Interviewer: How does a nanobody hold a surface where oily side chains, which favor burial, lie among charges that need water or a polar partner? That is the problem at this site on an antibiotic biosynthesis monooxygenase from Methanosarcina.

The target is: MAIRVVAKNQVKPEKVQEFMNLCKSLIEETLKEEGCIDYGVYQELENPEILTMLEEWKDEGSLDQHIRSDHFKEIFPLLSECLDKETEINIYRKKL

The starting nanobody is: EVQLVESGGGVVQPGRSLRLSCAASGFKISFANMHWVRQAPGKGLEWIGYIDLTGITKYNPSLKSLVTISRDDSTNTLYLQMNSLRAEDTAIYYCAKLNGPDADLGDNRAGDYWGKGTLVTVSS

A model of the two together, with the target as the first chain:
């Protein structure tokens, strides 16, 4: 069962470009993972400092492998340093 | 369904150590930021800290030297180690899966899950 992840980030305005550069590296490596169906960063239209990762994984095991990957472990803490508050993460099972 | 069950509370003498456990079900704790929060008698909620998806911890600065948060992904269990306990550490201790900022614990947001809490009493 496919898993959808929505990870909403409120980025410090002065850190938006740094956040985007880190995301570029993270996305490049993540798309190489066998279980990754889709992985990208999206800017909220009315709030440019809100940058959301929209992800889709083949199953929970694929997401677990991603969270344990070297690229996630290296980059996620650096992304977190760019934020005003902790990432809001919602994970969904695809039902239709 | 998401459930969080704290255990390990009880009466303990000042200066002693205590480890609390939080058994999670209905989700993998490695997929969430997991928090510990406490409430002393007659007081508001006090955030203790959290552990993120990669295992990095952050703590309330006033408690940083006294507490350690860890988790065991294989048993889906969150832990709070408390050292050099004092009478003012008497509180109900909650584990929580919080979706959003740690700064406003009074918000009743969709997707926030709390355990029932475990009472720790520090008394001679």
């Amino acid at each position: 069962m496919a898993i959808r992840v929505v990870a909403k980030n409120q980025v410090k305005p002065e850190k938006v470009q740094e956040f985007m550069n880190l995301c570029k590296s993270l996305i490049e490596e993540t798309l190489k993972e066998e279980g990754c169906i889709d992985y990208g960063v999206y800017q909220e239209l009315e709030n440019p400092e809100i940058l959301t990762m929209l992800e889709e994984w083949k199953d929970e095991g694929s997401l677990d492998q991603h969270i344990r990957s070297d690229h996630f472990k290296e980059i996620f803490p650096l992304l977190s340093e760019c934020l005003d508050k902790e990432t809001e993460i919602n994970i969904y099972r695809k039902k239709l | 369904e998401v459930q969080l069950v704290e255990s390990g509370g009880g009466v303990v003498q000042p200066g002693r150590s205590l480890r609390l456990s939080c058994a999670a079900s209905g989700f993998k704790i490695s997929f969430a930021n997991m928090h510990w929060v406490r409430q002393a008698p007659g007081k508001g909620l006090e955030w203790i800290g959290y552990i993120d998806l990669t295992g990095i911890t952050k703590y309330n600065p006033s408690l940083k030297s006294l507490v350690t948060i860890s988790r065991d992904d294989s048993t889906n269990t969150l832990y709070l180690q408390m050292n050099s306990l004092r009478a003012e550490d008497t509180a109900i201790y909650y584990c929580a899966k919080l979706n959003g900022p740690d700064a406003d614990l009074g918000d009743n947001r969709a997707g926030d899950y709390w355990g029932k809490g475990t009472l720790v009493t520090v008394s001679s």

Designer: All structures and binding outcomes here are computed, not measured. Numbering is sequential along each chain, with no antibody scheme.

The binder's CDR1 loop sets Phe31 against target Glu60, Leu63, Asp64, Ile67 and Ile91, while Asn33 and His35 hydrogen-bond to target Glu86. CDR2 covers the target's helical Phe72, Phe76 and Pro77, and CDR3 reaches its loop residue Lys85 and strand residue Asn90. The best design so far serves as the template for each mutant.

Interviewer: What does Ser30Val + His35Asn do in CDR1?

Designer: Predicted binding is far weaker. Ser30 only grazes target Asp64, Ile67 and Arg68, whereas His35 hydrogen-bonds to target Glu86. The shorter asparagine may miss that partner, but the mutant has no reliable pose, and neither change is isolated.

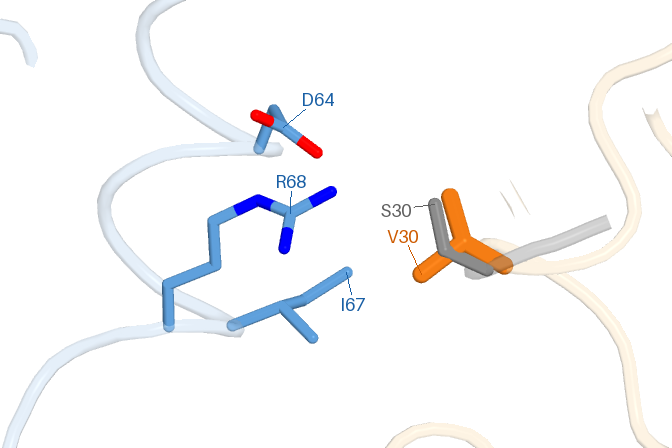
Ser30Val is shown near target Asp64, Ile67 and Arg68, with the old side chain gray, the new one orange and target residues blue. In every panel, a dashed line is a polar contact in that particular model; only those that persist from model to model count as bonds in the text.

Interviewer: And Lys28Leu + Phe31Ser, in the same loop?

Designer: That is a much poorer predicted binder. Lys28 makes slight contact with target Glu60, while Phe31 lies across both helix and strand. Serine probably cannot replace the ring's nonpolar surface, though the binding geometry is uncertain and either change could contribute.

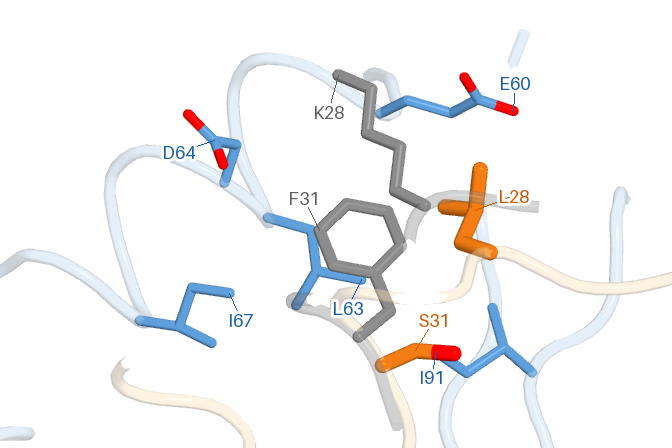
Lys28Leu + Phe31Ser is shown with target Glu60, Leu63, Asp64, Ile67 and Ile91.

Interviewer: What about Asp52Met in CDR2?

Designer: It brings a large predicted loss. Asp52 rests against target Phe76, and the methionine mutant cannot be placed with confidence. An oily side chain might seem a natural partner for that ring, but the position may need aspartate's compactness or polarity.

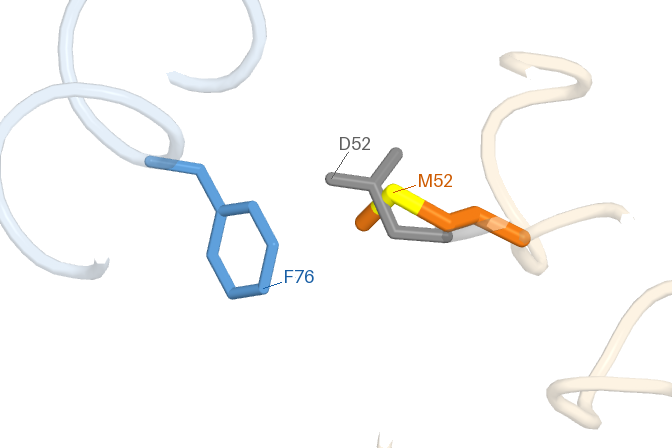
Asp52Met appears beside target Phe76.

Interviewer: How does Asp52Ser + Pro101Gly fare?

Designer: Predicted affinity is lower. The template has Asp52 against target Phe76 and CDR3's Pro101 against target Lys85. The changes remove a charge and loosen the backbone, but no dependable structure shows which matters.

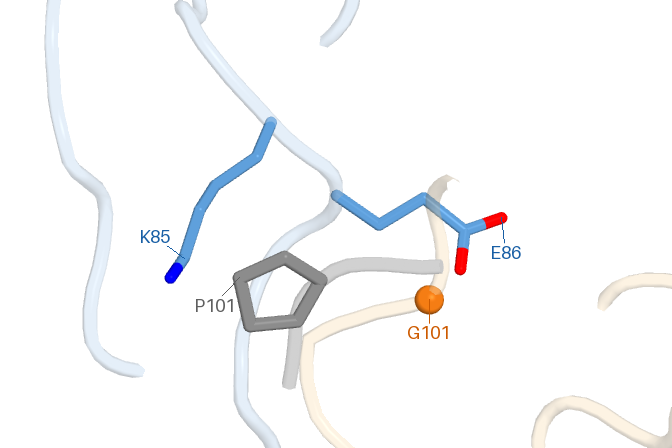
Pro101Gly is drawn with target Lys85 and Glu86.

Interviewer: What happens with Lys28Ser alone?

Designer: Predicted binding is much weaker, with no settled pose. Lysine's light touch on target Glu60 does not explain so large an effect. Its positive charge may complement the acidic patch there, which would also fit the mutant carrying leucine.

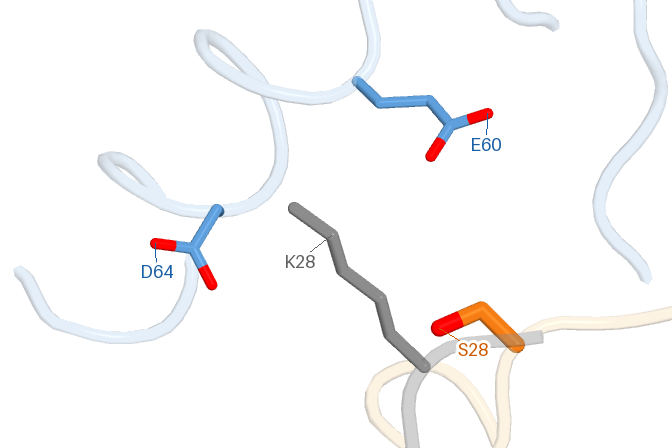
Lys28Ser is shown near target Glu60 and Asp64.

Interviewer: And Phe31His + Asp52Trp?

Designer: The predicted loss is large, and the new contacts are uncertain. Histidine puts a more polar ring where Phe31 meets target Ile67 and Ile91, and tryptophan adds bulk where Asp52 meets target Phe76. Either could spoil the fit.

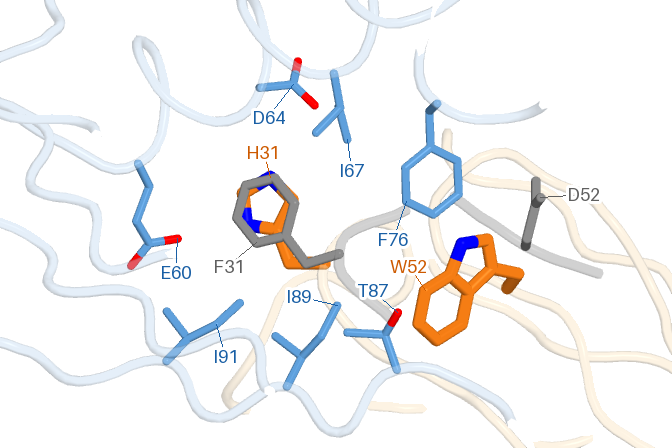
Phe31His + Asp52Trp appears with target residues including Ile67, Phe76, Ile89 and Ile91.

Interviewer: What comes of Asn33Gln + Gly100His?

Designer: It is a poorer predicted binder. Asn33 hydrogen-bonds to target Glu86, and CDR3's Gly100 brushes target Glu86 and Glu88. A longer amide might misalign the bond, or histidine might crowd the loop, but there is no trustworthy pose to check.

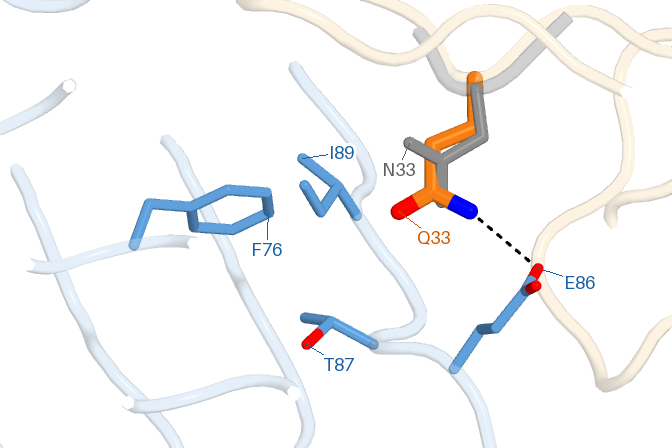
Asn33Gln is drawn among target Phe76, Glu86, Thr87 and Ile89.

Interviewer: And Asn33Phe + Asp102Gly?

Designer: Predicted affinity is far higher, and this becomes the template. Phe33 trades asparagine's hydrogen bond for packing against target Phe76, Glu86 and Thr87. Glu86 also loses its bond to binder His35 and gains one from binder Tyr50. In CDR3, Asp102 skims Glu86, whereas Gly102 makes no steady contact. The ring may fill space while glycine relieves repulsion between two acids, so neither gets sole credit.

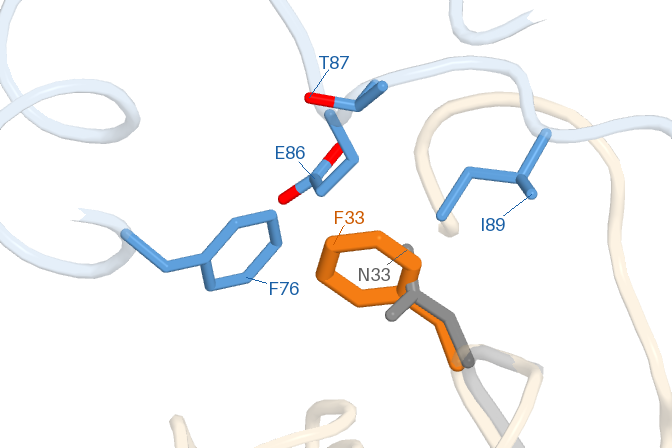
Asn33Phe is drawn among target Phe76, Glu86, Thr87 and Ile89.

Interviewer: How about Thr54Met + Asn99His?

Designer: Predicted binding is far weaker, without a credible pose. In CDR2, Thr54 contacts target Phe72 and Phe76. In CDR3, Asn99 lies against target Glu88 and hydrogen-bonds to target Asn90 and the backbone of Ile89. Histidine may upset those directional bonds, or methionine may be too long.

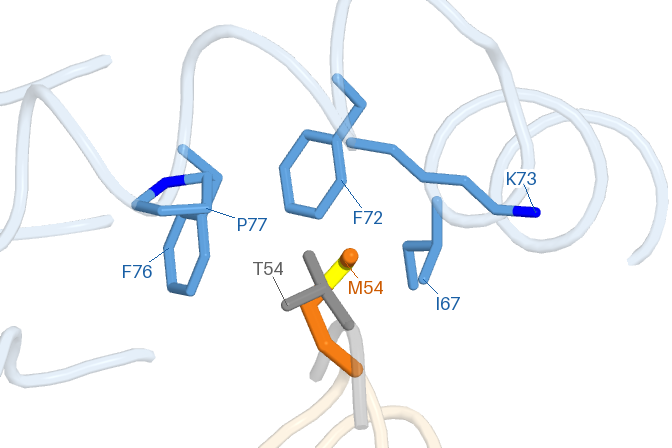
Thr54Met is shown with target Ile67, Phe72, Lys73, Phe76 and Pro77.

Interviewer: What does Thr54Val do?

Designer: It gives a predicted gain and is carried forward. Valine keeps the contacts with target Phe72 and Phe76 and adds Lys73 and Pro77. It has threonine's branched shape with a methyl replacing the hydroxyl, which probably suits this largely nonpolar helical surface.

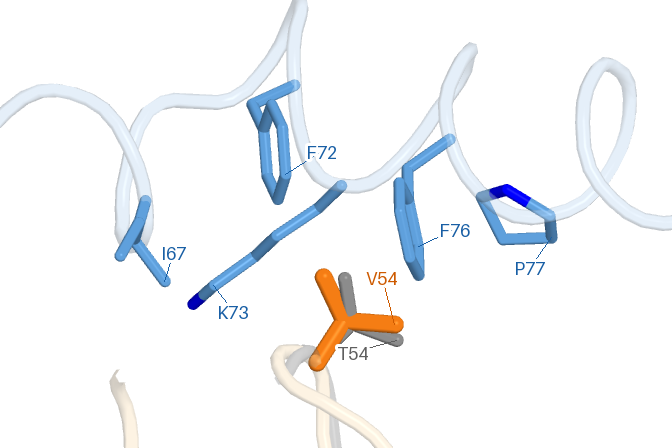
Thr54Val is shown with target Ile67, Phe72, Lys73, Phe76 and Pro77.

Interviewer: And Asp107Lys in CDR3?

Designer: Predicted affinity is about the same, so the template stays. Neither residue has a lasting contact with the target, which may be why reversing the charge matters little.

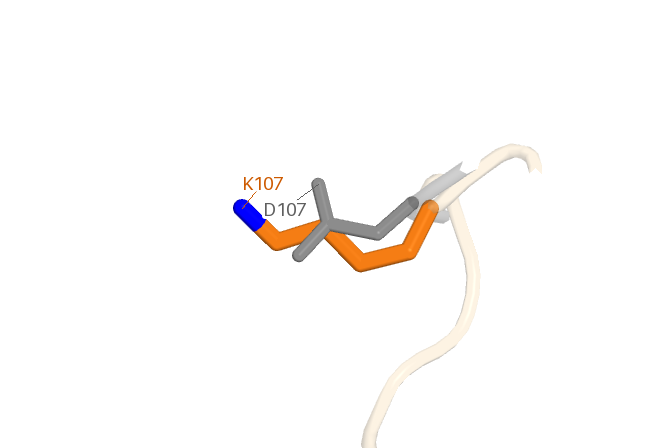
Asp107Lys is shown with no target residue close enough to draw.

Interviewer: What about Pro101Gly on its own?

Designer: It is a better predicted binder and becomes the template. Proline's packing against target Lys85 gives way to a faint contact with Glu86, while binder Asn99 gains packing against target Ile89. A more flexible loop may settle closer to the strand. The earlier predicted loss alongside Asp52Ser may therefore reflect the serine, though that template differs.

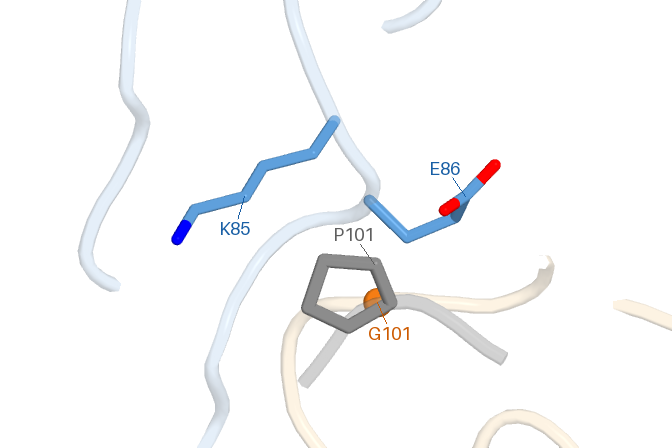
Pro101Gly appears near target Lys85 and Glu86.

Interviewer: How does Gly102Arg + Asp107Lys compare?

Designer: Predicted binding is essentially unchanged, and neither change is kept. In this template, Gly102 hydrogen-bonds to target Glu86 through its backbone. Arginine preserves that bond and adds a salt bridge, but binder Asn99 loses its packing against target Ile89. Position 107 still has no steady contact.

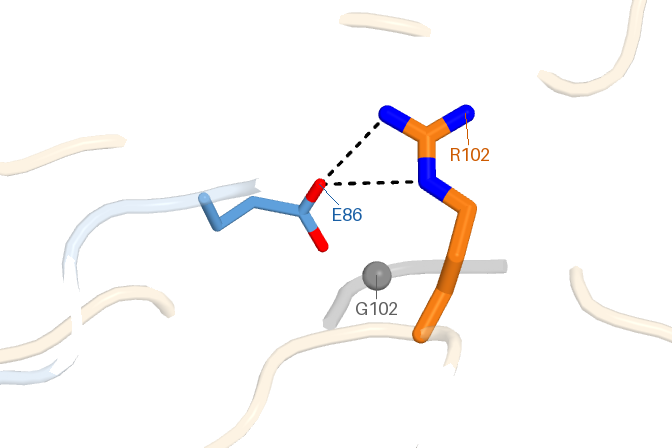
Gly102Arg is drawn beside target Glu86.

Interviewer: And Leu53Phe in CDR2?

Designer: Predicted affinity is much lower. Leucine fits among target Ile67, Phe72, Phe76 and Ile89. Phenylalanine keeps all but Ile67, and binder Phe33 loses contact with target Thr87. Both side chains are hydrophobic, so shape is the likely issue, with the flat ring nesting less well between helix and strand.

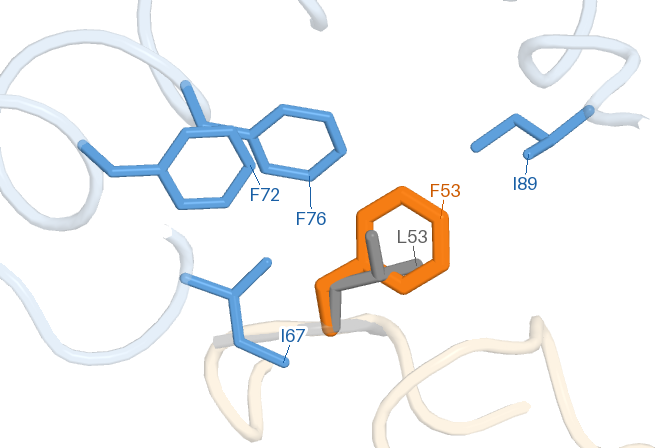
Leu53Phe appears among target Ile67, Phe72, Phe76 and Ile89.

Interviewer: What happens with Gly55Glu + Gly102Arg?

Designer: Predicted affinity holds roughly level, and the template stands. Position 55 in CDR2 has no stable target contact either way. Arg102 again adds a salt bridge to the backbone bond with target Glu86. The cost of ordering arginine and stripping its water may cancel the attraction.

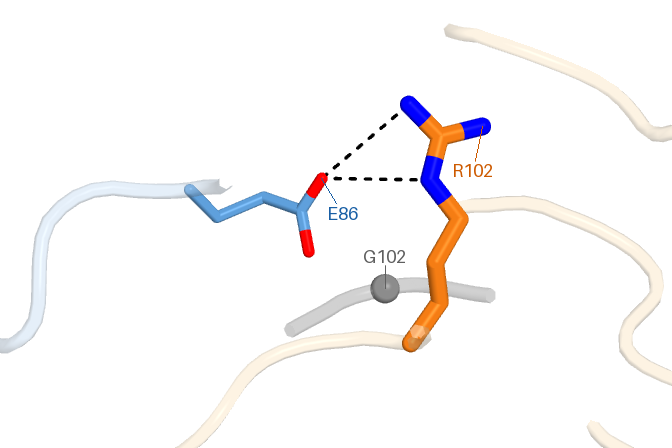
Gly102Arg is shown with target Glu86.

Interviewer: And Val54Glu?

Designer: That is a far poorer predicted binder. Glutamate keeps valine's contacts with target Phe72, Lys73 and Pro77 but loses Phe76. Binder Asp52 also loses Phe76, and binder Leu53 loses both target rings. A carboxylate is costly to bury and seems to disturb the neighboring packing.

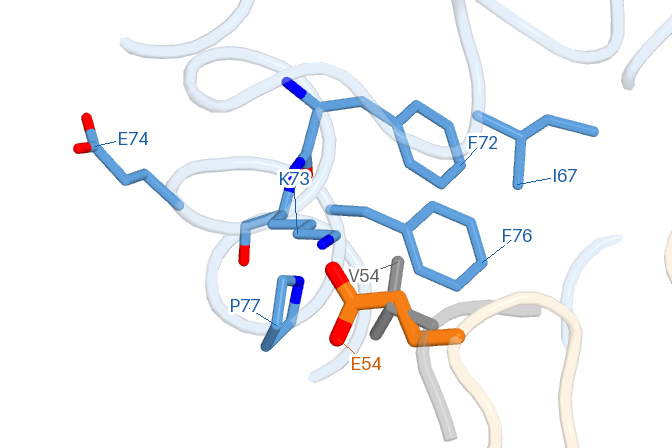
Val54Glu is drawn with target Ile67, Phe72, Lys73, Glu74, Phe76 and Pro77.

Interviewer: What does Asp52Val do?

Designer: Predicted binding is much weaker, and no reliable pose shows what replaces the contact with target Phe76. Valine is compact, so excess length cannot explain every result here. Together with the methionine, serine and tryptophan mutants, this suggests the carboxylate itself matters, perhaps in shaping CDR2.

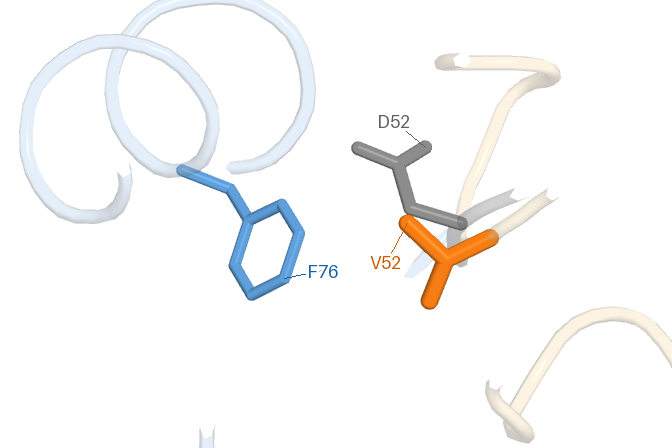
Asp52Val is laid onto the earlier design's pose beside target Phe76.

Interviewer: How about Phe33Ile + Val54Leu?

Designer: The result is a predicted loss. Ile33 contacts target Ile89 in place of Glu86 and Thr87, while Leu54 keeps valine's partners. Binder Tyr50 loses its hydrogen bond to target Glu86, Asn99 its bond to the target's Ile89 backbone, and Leu53 its contact with target Phe76. Either change could be shifting the interface.

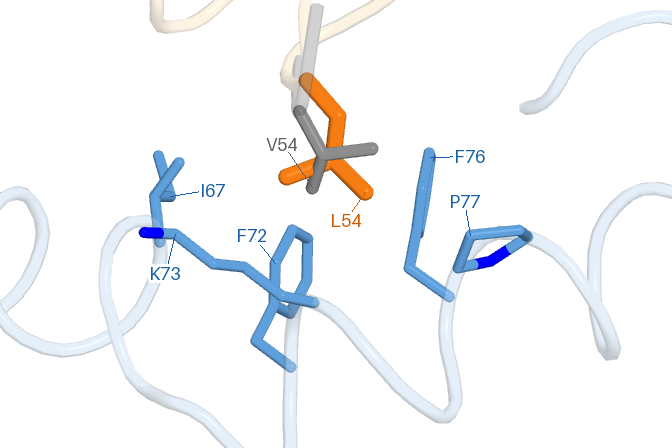
Val54Leu is shown with target Ile67, Phe72, Lys73, Phe76 and Pro77.

Interviewer: Which design ranks highest overall?

Designer: The one carrying Asn33Phe + Thr54Val + Pro101Gly + Asp102Gly. It is a far better predicted binder than the start, with a confidently modelled interface.

Its sequence is: EVQLVESGGGVVQPGRSLRLSCAASGFKISFAFMHWVRQAPGKGLEWIGYIDLVGITKYNPSLKSLVTISRDDSTNTLYLQMNSLRAEDTAIYYCAKLNGGGADLGDNRAGDYWGKGTLVTVSS

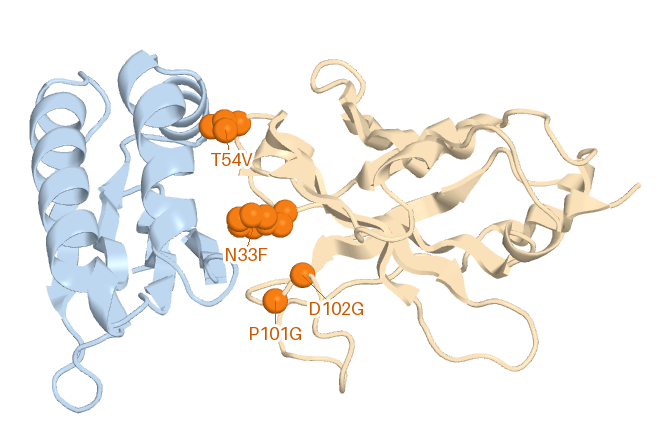
The whole final complex shows the target in pale blue and the binder in pale orange, with side chains that differ from the start as orange spheres.

Interviewer: What does this target want from a binder?

Designer: The predictions favor closely fitted hydrophobic side chains: Phe31 over target Leu63, Ile67 and Ile91, Leu53 between helix and strand, and a small valine at 54 by target Phe72 and Phe76, with Ile56 against target Pro77. They also favor Phe33 over target Glu86 and Thr87, at least together with Gly102, and a flexible glycine at 101.

Polar contacts complete the modelled interface. Binder Tyr50, Lys58 and the Gly102 backbone engage target Glu86, Asn99 bonds to the target strand, and framework Asp73 pairs with target Arg68. On the binder, the predictions favor keeping Lys28 and Asp52 despite their modest contacts, and show little benefit from new charges at 55, 102 or 107. They argue against phenylalanine at 53, a negative charge at 54 and hydrophobic replacements at 52.